An antibody Fv against a TFIIS N-terminal domain-containing protein

The starting design was an antibody Fv that sat across the helices and adjoining loops of a TFIIS N-terminal domain-containing protein from Euteleostomi. All structures and effects on binding described here were computed, and none was tested by experiment.

Target sequence: MEDEVIPIAKKMDKMVQKKNAAGALDLLKELKNIPMTLELLQSTRIGTSVNAIRKQSTDEEVTSLAKSLIKSWNKLLGGPSTDKD

Starting design: VH: QVQLLESGGKLVKPGGSLRLSCAASGFTFSSYDMIWIRQAPGKGLEWISYINSSGDSTIYADSLMGRFTISRDNAKNSLYLQMNSLRTEDTAVYYCARLYLLISDGGWLTQSIDHWGQGTLVTVSS VL: DIVMTQSPLSLPVTPGEPASISCRSSQSLVDSDGNYLLEWYLQKPGQSPQLLIYLASKRASGVPDRFSGSGSGTDFTLKISRVEAEDAGVYYCMQALQDSRTFGGGTKVEIK

Computed backbone of the complex, before any changes:
């Protein structure tokens, strides 16, 4: 699972660096099909990459999908605590 | 339960070297970024170093540039701090700590320090 | 580095009374989405620090609702509505805007 997510994160980071966040739609669609977990979010930093795409993009479809993914992942993370049981 | 246990703190002379270890249990260590924080006796908290979950990215406080090295061994669930050229002002309790990724309702990601070890005392004195 | 300044340095409090701790940063802690990346930590006597508040105002899980954080820009406040004996310790603010985290100097809360 990390081997699917990390390459996407790197591609998104590169798009942001080159000011091409509007081109991220297909990558966001790939992420939508990955069953995300709390540990995968913690290990890959994919949320940071998707948020950078959302901030930079002027394409409504890109920003809407990025917001939707971030919202769904926020439900997985919850707040910090000593234990989540 | 999340547990972090530092070890290796002891008395060393100025100019010496020391390696601290932090044993992690109760969570998937390889999924989390980690930090070292120190606290001089009777003083406040000072962040000193950071390492990402894979170990390929590190950051150091400017005041420690070149003297300390953070590393991790994910197969051994262990975090390390190599300290060289120690000075009396490095005397402190050293904590390892776990970063927990957060998403705000506004969609921003940051990391909070959600678990701290018990600390290990390093004393640098002649 | 972002300098974090706390006041007061020491705060004696009678049990059951409110307490208020101030933290000021040398620059705004707002991110591009309007979040304030300010956290509060408590170190009880003889213990490691523990997280109380993140994103300036959100309580970490398990933190009693008598703790509240507020503030914006460069000025932040931690309030305890009714201090209890177990609240004694040193409170630290920390900025999380930069990877190079910095803490305030601490506020020692003492129960009278």
């Amino acid at each position: 699972m990390e081997d699917e997510v990390i390459p996407i994160a790197k591609k998104m980071d590169k798009m942001v660096q080159k000011k091409n966040a509007a081109g991220a739609l297909d990558l966001l669609k790939e992420l939508k099909n990955i069953p995300m977990t709390l540990e995968l979010l913690q290990s890959t930093r994919i949320g940071t990459s998707v948020n950078a795409i959302r901030k930079q993009s002027t394409d409504e479809e890109v920003t809407s999908l990025a917001k939707s993914l971030i919202k769904s992942w926020n439900k997985l993370l919850g707040g910090p605590s000593t234990d989540k049981d | 339960q999340v547990q972090l246990l530092e070890s290796g703190g002891k008395l060393v002379k100025p100019g010496g070297s020391l390696r601290l270890s932090c044993a992690a249990s109760g969570f998937t260590f390889s999924s989390y970024d980690m930090i070292w924080i120190r606290q001089a006796p009777g003083k406040g908290l000072e962040w000193i170093s950071y390492i990402n979950s894979s170990g390929d990215s590190t950051i150091y406080a400017d005041s420690l540039m070149g003297r300390f090295t953070i590393s991790r061994d994910n197969a051994k669930n262990s975090l390390y701090l190599q300290m060289n050229s120690l000075r009396t002002e490095d005397t402190a309790v050293y904590y390892c700590a776990r970063l927990y990724l957060l998403i705000s309702d506004g969609g921003w990601l940051t990391q909070s320090i959600d678990h701290w070890g018990q600390g290990t005392l390093v004393t640098v004195s002649s | 580095d972002i300098v974090m300044t706390q006041s007061p340095l020491s705060l004696p409090v009678t049990p059951g009374e409110p307490a208020s701790i101030s933290c000021r940063s040398s620059q705004s802690l707002v991110d591009s989405d309007g979040n304030y990346l300010l956290e509060w930590y408590l170190q009880k006597p003889g213990q490691s620090p523990q997280l109380l508040i993140y994103l300036a105002s959100k309580r970490a899980s398990g933190v009693p609702d008598r703790f509240s954080g507020s503030g914006s820009g460069t000025d932040f406040t931690l309030k305890i509505s009714r201090v209890e004996a177990e609240d004694a310790g040193v409170y630290y603010c920390m900025q999380a805007l930069q990877d190079s985290r910095t803490f305030g100097g601490g506020t020692k809360v003492e129960i009278k």

Binder residues carry the prefix VH or VL and are numbered sequentially along each chain; residues without a prefix belong to the target.

CDR-H3 spanned the site, with VH Y100 against Q42 and P80, VH I103 against N74 and L77, and the backbone of VH G107 hydrogen-bonded to N51. CDR-H1 met E39, Q42 and S43, while VH D33 formed a salt bridge with R45. On the light chain, VL D33 paired with R54 and K55, and VL L51, VL Y54 and VL S61 gathered around P80.

The first mutant, VH Y100->R, replaced a tyrosine that lay against Q42 and P80 and hydrogen-bonded to the backbone of L77. The change was predicted to impair binding, and the starting design was retained. The mutant could not be placed reliably on the target, perhaps because a flexible, charged side chain could not stand in for a rigid ring tipped with a hydroxyl.

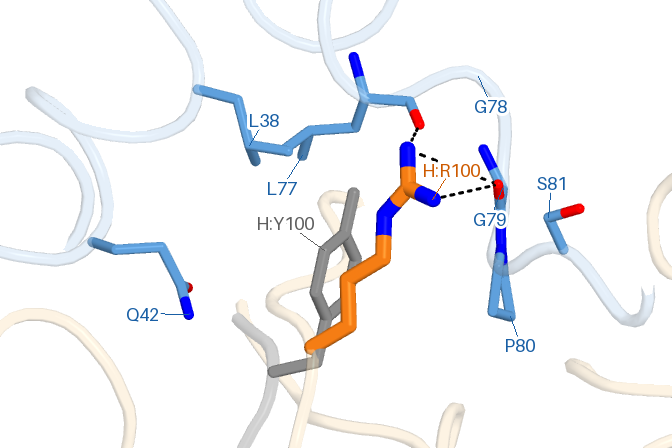
VH Y100->R near Q42, L77 and P80, with the old side chain in gray, the new one in orange and target residues in blue. Here and below, any dashes link polar atoms that lie close in one sampled model; the description keeps to bonds found in a majority of the models.

VH W108->G removed the CDR-H3 indole that rested on N51. Predicted affinity rose sharply, and this mutant became the best design so far. The glycine only grazed N51, so the gain was unlikely to come from its own contacts. More probably, the bulky ring had suited this polar patch poorly, or glycine's backbone freedom let the loop settle more comfortably.

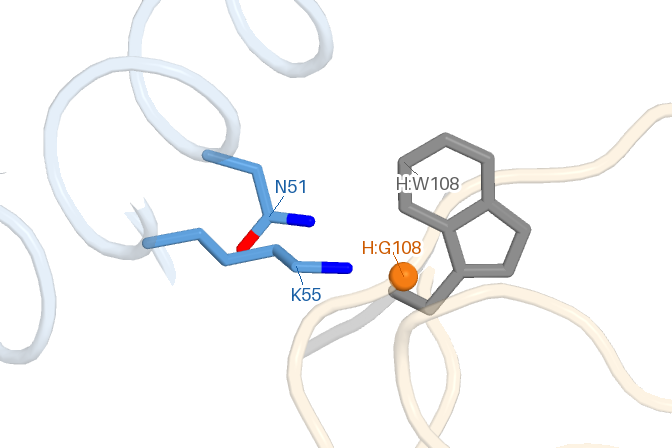
VH W108->G beside target residues N51 and K55.

On that background, VH L102->F altered a CDR-H3 leucine that touched G79 and P80. The change was predicted to improve binding and was carried forward with VH G108. The phenylalanine lay against P80, which VH S112 now reached as well, although VH L109 left T48 and VL D33 gave up some contact with N51 and K55. Aromatic faces pair well with proline rings, which may have outweighed those losses.

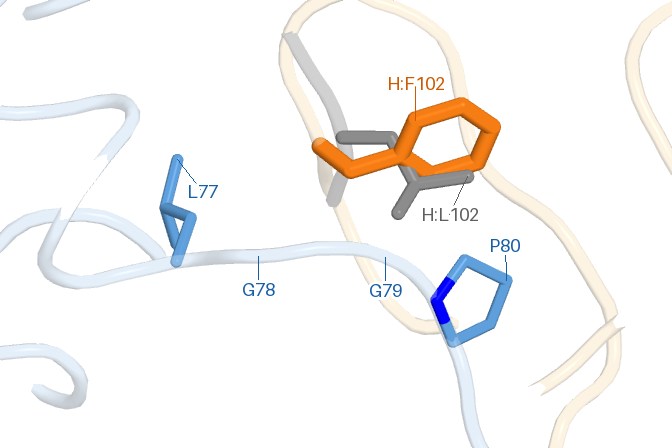
VH L102->F with the target stretch from L77 to P80.

VH Y100->H put a smaller ring where tyrosine now contacted L38, Q42 and P80 and bonded to the L77 backbone. Predicted affinity fell steeply from that of the best design so far. Histidine touched only L77, without the hydrogen bond, and contacts from VH S112 to P80 and VL S61 to S81 were among those lost elsewhere. It was probably too short to bridge the surfaces that tyrosine joined.

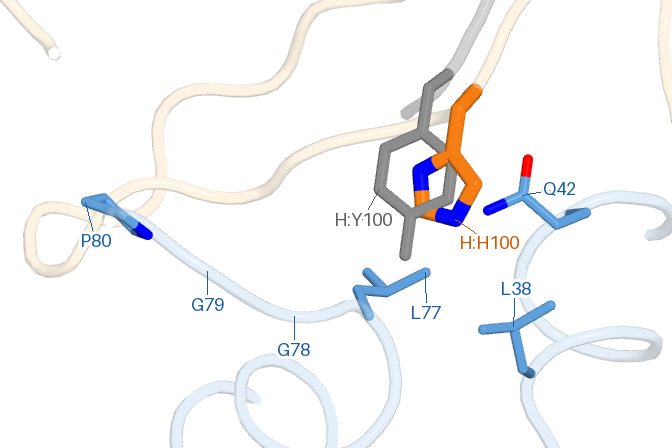
VH Y100->H among target residues L38, Q42, L77 and P80.

At the base of CDR-H3, VH H115->Y replaced a histidine that merely brushed S81, K84 and D85. Predicted binding was essentially unchanged, so the histidine stayed. The tyrosine leaned on D83, and new hydrogen bonds linked the VH W116 backbone to D83 and VL Q50 to T82. Contacts with this polar tail may have been worth little because chain ends tend to be mobile and well solvated.

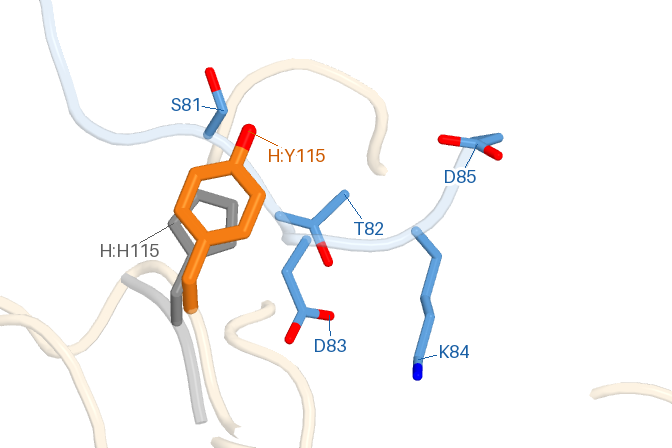
VH H115->Y alongside target residues S81 to D85.

VH Y100->R was then made in the design carrying VH G108 and VH F102, where the tyrosine engaged L38, Q42, P80 and the L77 backbone. It was predicted to impair binding severely. Once more no dependable pose emerged, suggesting that the changes elsewhere in the loop had not relieved its reliance on tyrosine.

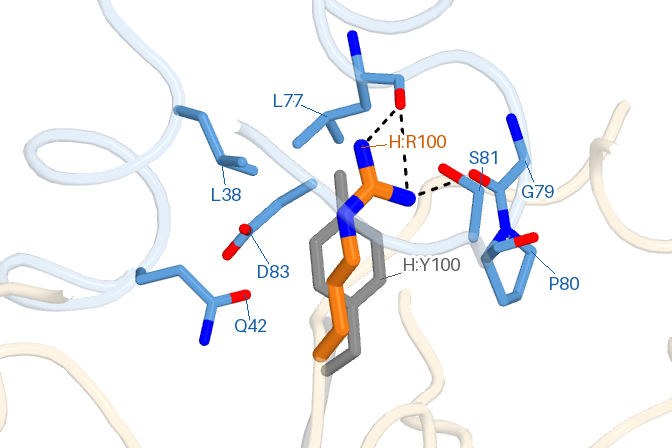
VH Y100->R with target residues L38, Q42, L77, P80 and D83.

In CDR-H1, VH Y32->E exchanged a ring that rested against Q42 for a carboxylate. A large drop in predicted affinity followed, and the model left the binding orientation uncertain. Loss of the flat surface against the glutamine was a plausible cause, and the negative charge of nearby E39 may have added to the cost.

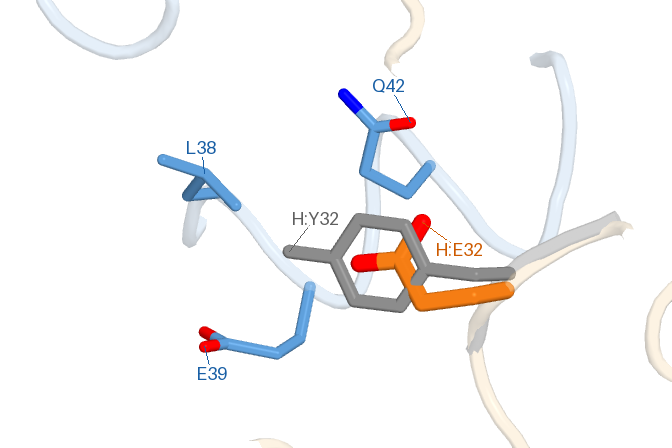
VH Y32->E laid onto the earlier design's pose, near L38, E39 and Q42.

VH L109->K introduced a charge at a CDR-H3 position where leucine covered G47. This mutant was predicted to bind more weakly than the best design so far. Lysine made only glancing contact with T48. Neighboring residues adjusted, with VH I103 gaining G47 but losing W73, and VH L101 no longer packing against Q42. The helix surface exposed at a glycine probably suited a nonpolar partner better.

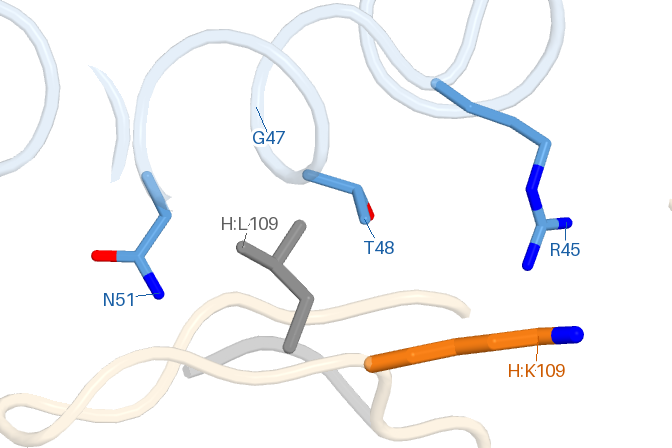
VH L109->K near target residues R45, G47, T48 and N51.

VH T28->E changed a CDR-H1 threonine that sat against E39. Predicted affinity fell markedly. The glutamate still touched E39, bringing like charges close together, and their repulsion was the likeliest explanation. A hydrogen bond gained between VL D33 and N51 did not compensate.

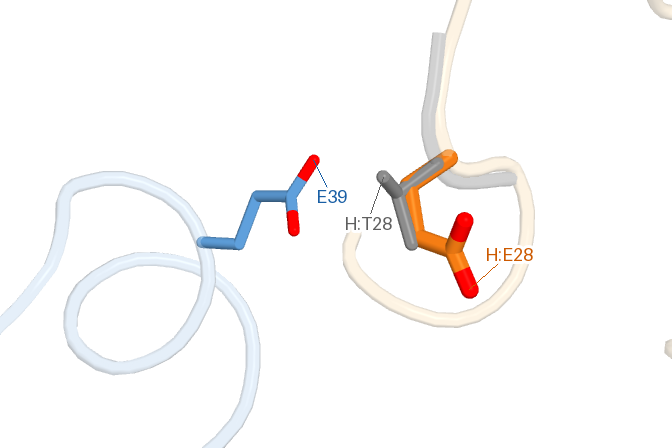
VH T28->E next to target residue E39.

VH G107->P substituted the CDR-H3 glycine whose backbone bonded to N51. The change was predicted to impair binding greatly. Proline preserved that bond and added contact with R54, but the neighboring VH G106 lost its backbone hydrogen bond to R54. Proline's restricted backbone angles may have distorted a turn that glycine accommodated easily.

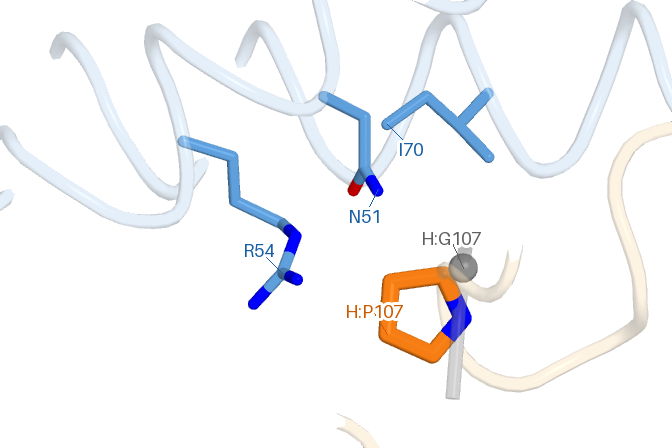
VH G107->P with target residues N51, R54 and I70.

Further along CDR-H3, VH Q111->W replaced a glutamine hydrogen-bonded to R45. Predicted affinity declined. The tryptophan scarcely reached R45, although VH Y50 picked up a hydrogen bond to it. An indole can stack on arginine, but this position apparently favored an amide able to accept a hydrogen bond.

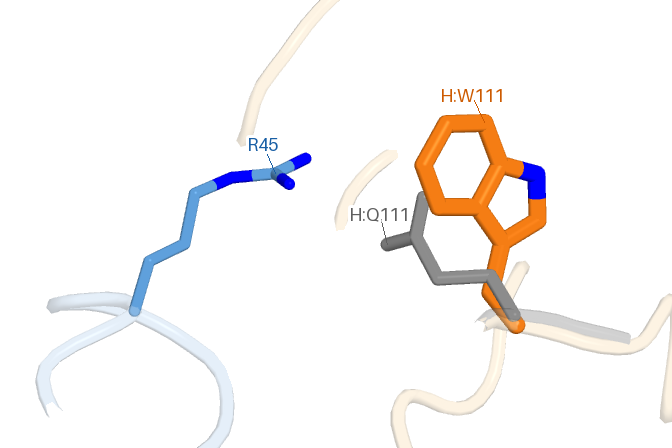
VH Q111->W beside target residue R45.

VH F102->K placed lysine where the phenylalanine ring met P80. The result was a steep fall in predicted affinity. Lysine found no lasting partner on the target, and the pose shifted. New hydrogen bonds formed to N74, but VH Y100 came away from P80 and VH L101 lost its packing against Q42 and R45. Taken with the leucine and phenylalanine versions, this suggested that a nonpolar cover for P80 helped hold the loop in register.

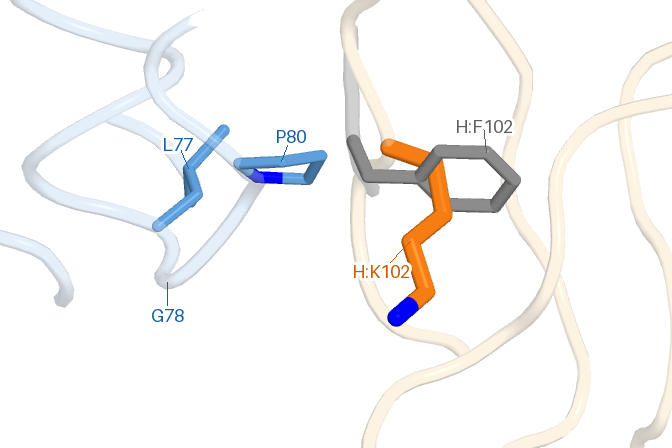
VH F102->K near target residues L77, G78 and P80.

VH L101->N altered a CDR-H3 leucine whose side chain lay along Q42 and R45 and whose backbone bonded to Q42. It was predicted to impair binding strongly. Asparagine kept that bond and added another to the Q42 backbone, but the packing disappeared, as did the contact between VH L109 and G47. The new bond probably could not repay the lost nonpolar contact and the cost of removing water from an amide.

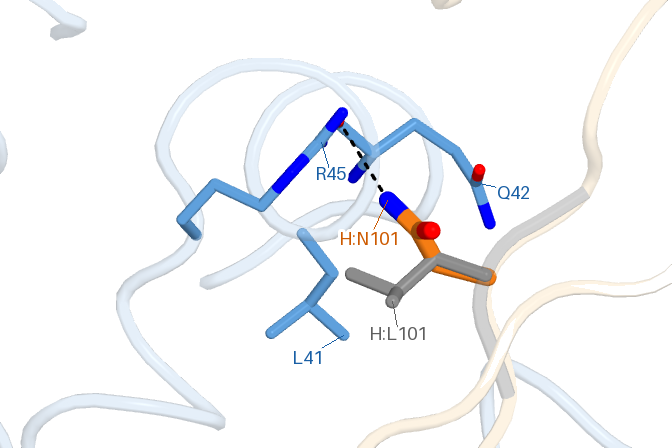
VH L101->N with target residues L41, Q42 and R45.

VH Y32->L put an aliphatic side chain in place of the CDR-H1 ring on Q42. Predicted affinity dropped far below that of the best design so far, and the complex had no well-defined arrangement. Since leucine and glutamate both fared badly, the position seemed to need something particular to tyrosine, perhaps its broad, flat face, which hydrophobicity alone did not supply.

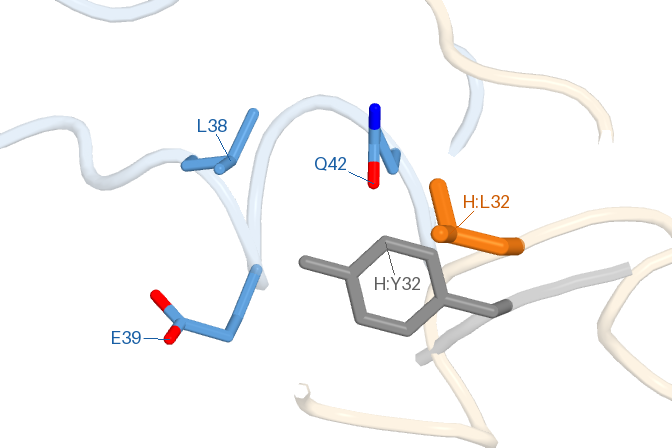
VH Y32->L near target residues L38, E39 and Q42.

Next door, VH S31->T added a methyl group to a serine that touched E39 and shared a backbone-to-backbone hydrogen bond with S43. The change was predicted to impair binding. Threonine contacted both E39 and S43, but the backbone bond was gone. Its branched side chain may have prevented the close approach of the main chains.

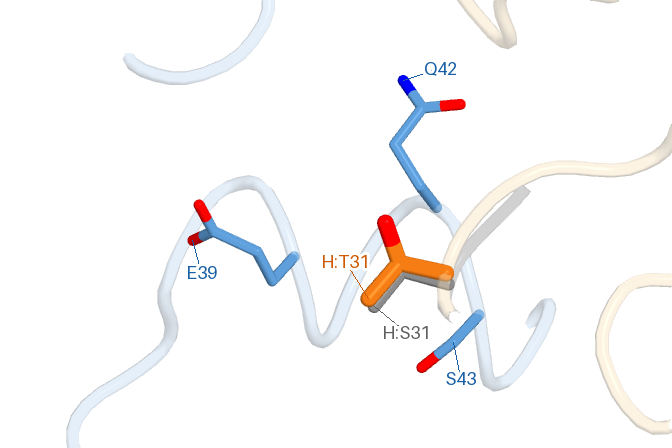
VH S31->T beside target residues E39, Q42 and S43.

In the light-chain framework, VL Y54->W enlarged a ring that bordered P80. Predicted affinity fell. Tryptophan still met P80, but VH Y100 no longer did, and VH L101 lost its packing on Q42, while other CDR-H3 residues gained contacts with N74 and T48. The larger ring may have crowded the cluster around the proline and displaced the heavy-chain loop.

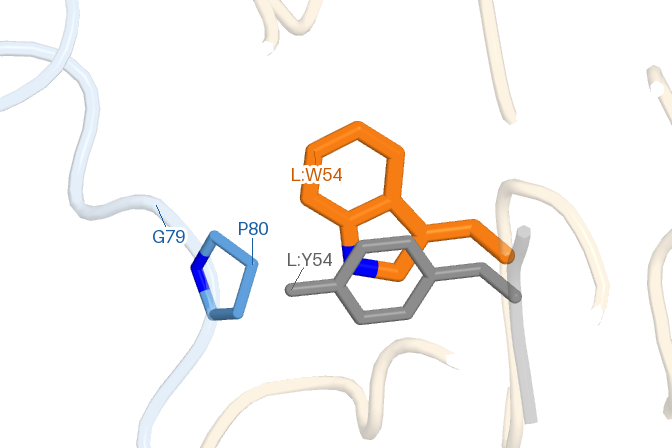
VL Y54->W with target residues G79 and P80.

VH I103->F changed the CDR-H3 isoleucine that nestled among I70, W73, N74 and L77. It was predicted to improve binding, and the mutant became the best design so far. Phenylalanine retained all those partners and also reached G47. The longer, flat side chain probably filled this largely nonpolar groove between helices more completely.

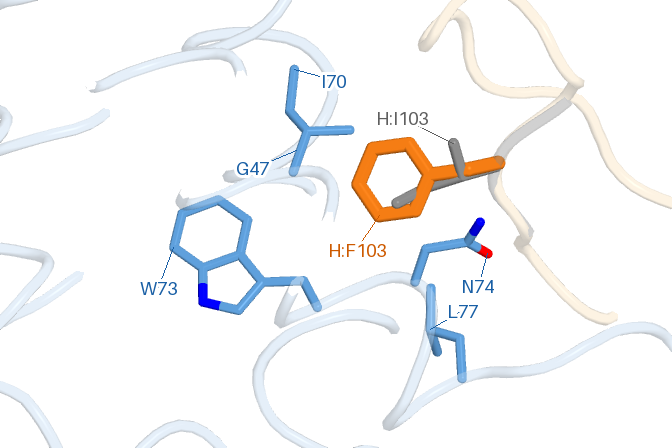
VH I103->F among target residues G47, I70, W73, N74 and L77.

With VH F103 in place, VH Y100->D replaced a tyrosine that contacted Q42, L77, G79 and P80 and still bonded to the L77 backbone. Predicted affinity fell sharply, and no trustworthy pose was found. Aspartate presumably lacked both the reach and the packing surface of tyrosine, and its charge would have been costly to bury.

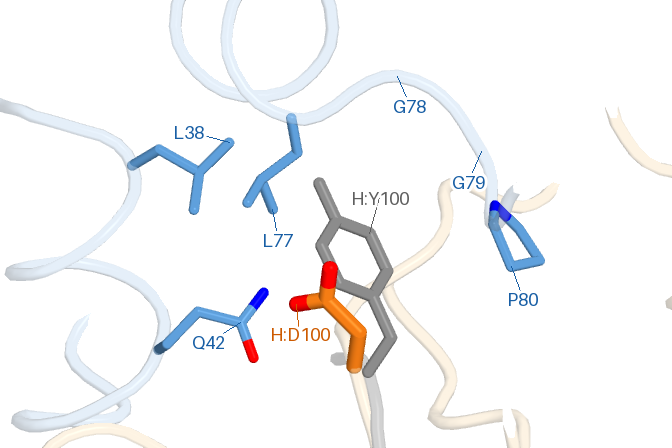
VH Y100->D laid onto the earlier design's pose, near Q42, L77, G79 and P80.

The best design overall was VH L102->F/I103->F/W108->G. It was predicted to bind far better than the starting design, and its interface was modeled with confidence.

Final design: VH: QVQLLESGGKLVKPGGSLRLSCAASGFTFSSYDMIWIRQAPGKGLEWISYINSSGDSTIYADSLMGRFTISRDNAKNSLYLQMNSLRTEDTAVYYCARLYLFFSDGGGLTQSIDHWGQGTLVTVSS VL: DIVMTQSPLSLPVTPGEPASISCRSSQSLVDSDGNYLLEWYLQKPGQSPQLLIYLASKRASGVPDRFSGSGSGTDFTLKISRVEAEDAGVYYCMQALQDSRTFGGGTKVEIK

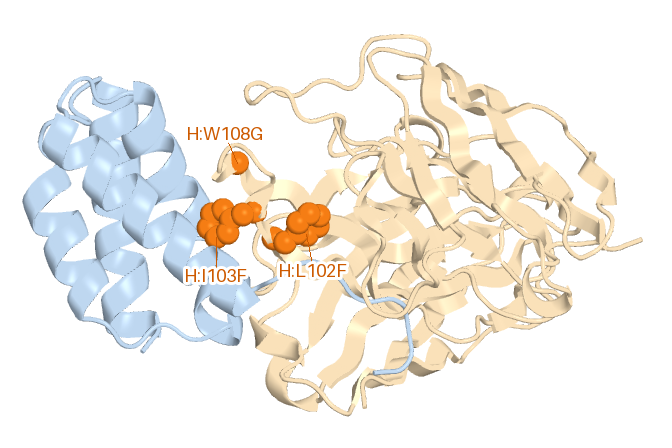
The whole final complex, with the target in pale blue, the binder in pale orange and side chains that differ from the start as orange spheres.

For this target, the predictions favored an aromatic and nonpolar run in CDR-H3. VH Y100 bridged Q42 and P80 while bonding to the L77 backbone, VH L101 lay along Q42 and R45, VH F102 covered P80, and VH F103 occupied the groove lined by G47, I70, W73 and L77. Beyond that run they favored glycine at VH 107 and VH 108, leucine at VH 109, and a hydrogen-bonding glutamine at VH 111 facing R45. Around the loop, the preferred residues were a small serine at VH 31 and tyrosines at VH 32 and VL 54. Salt bridges from VH D33 to R45 and VL D33 to K55 persisted in the final model, although no mutant tested them directly.

The predictions disfavored charged or small polar replacements at the packing positions, an acid facing E39, proline at VH 107, and tryptophan at VH 108, VH 111 or VL 54. Extra contacts with the target's tail brought no evident benefit. Added bulk raised predicted affinity only where phenylalanine replaced an aliphatic side chain already resting on a largely nonpolar part of the target.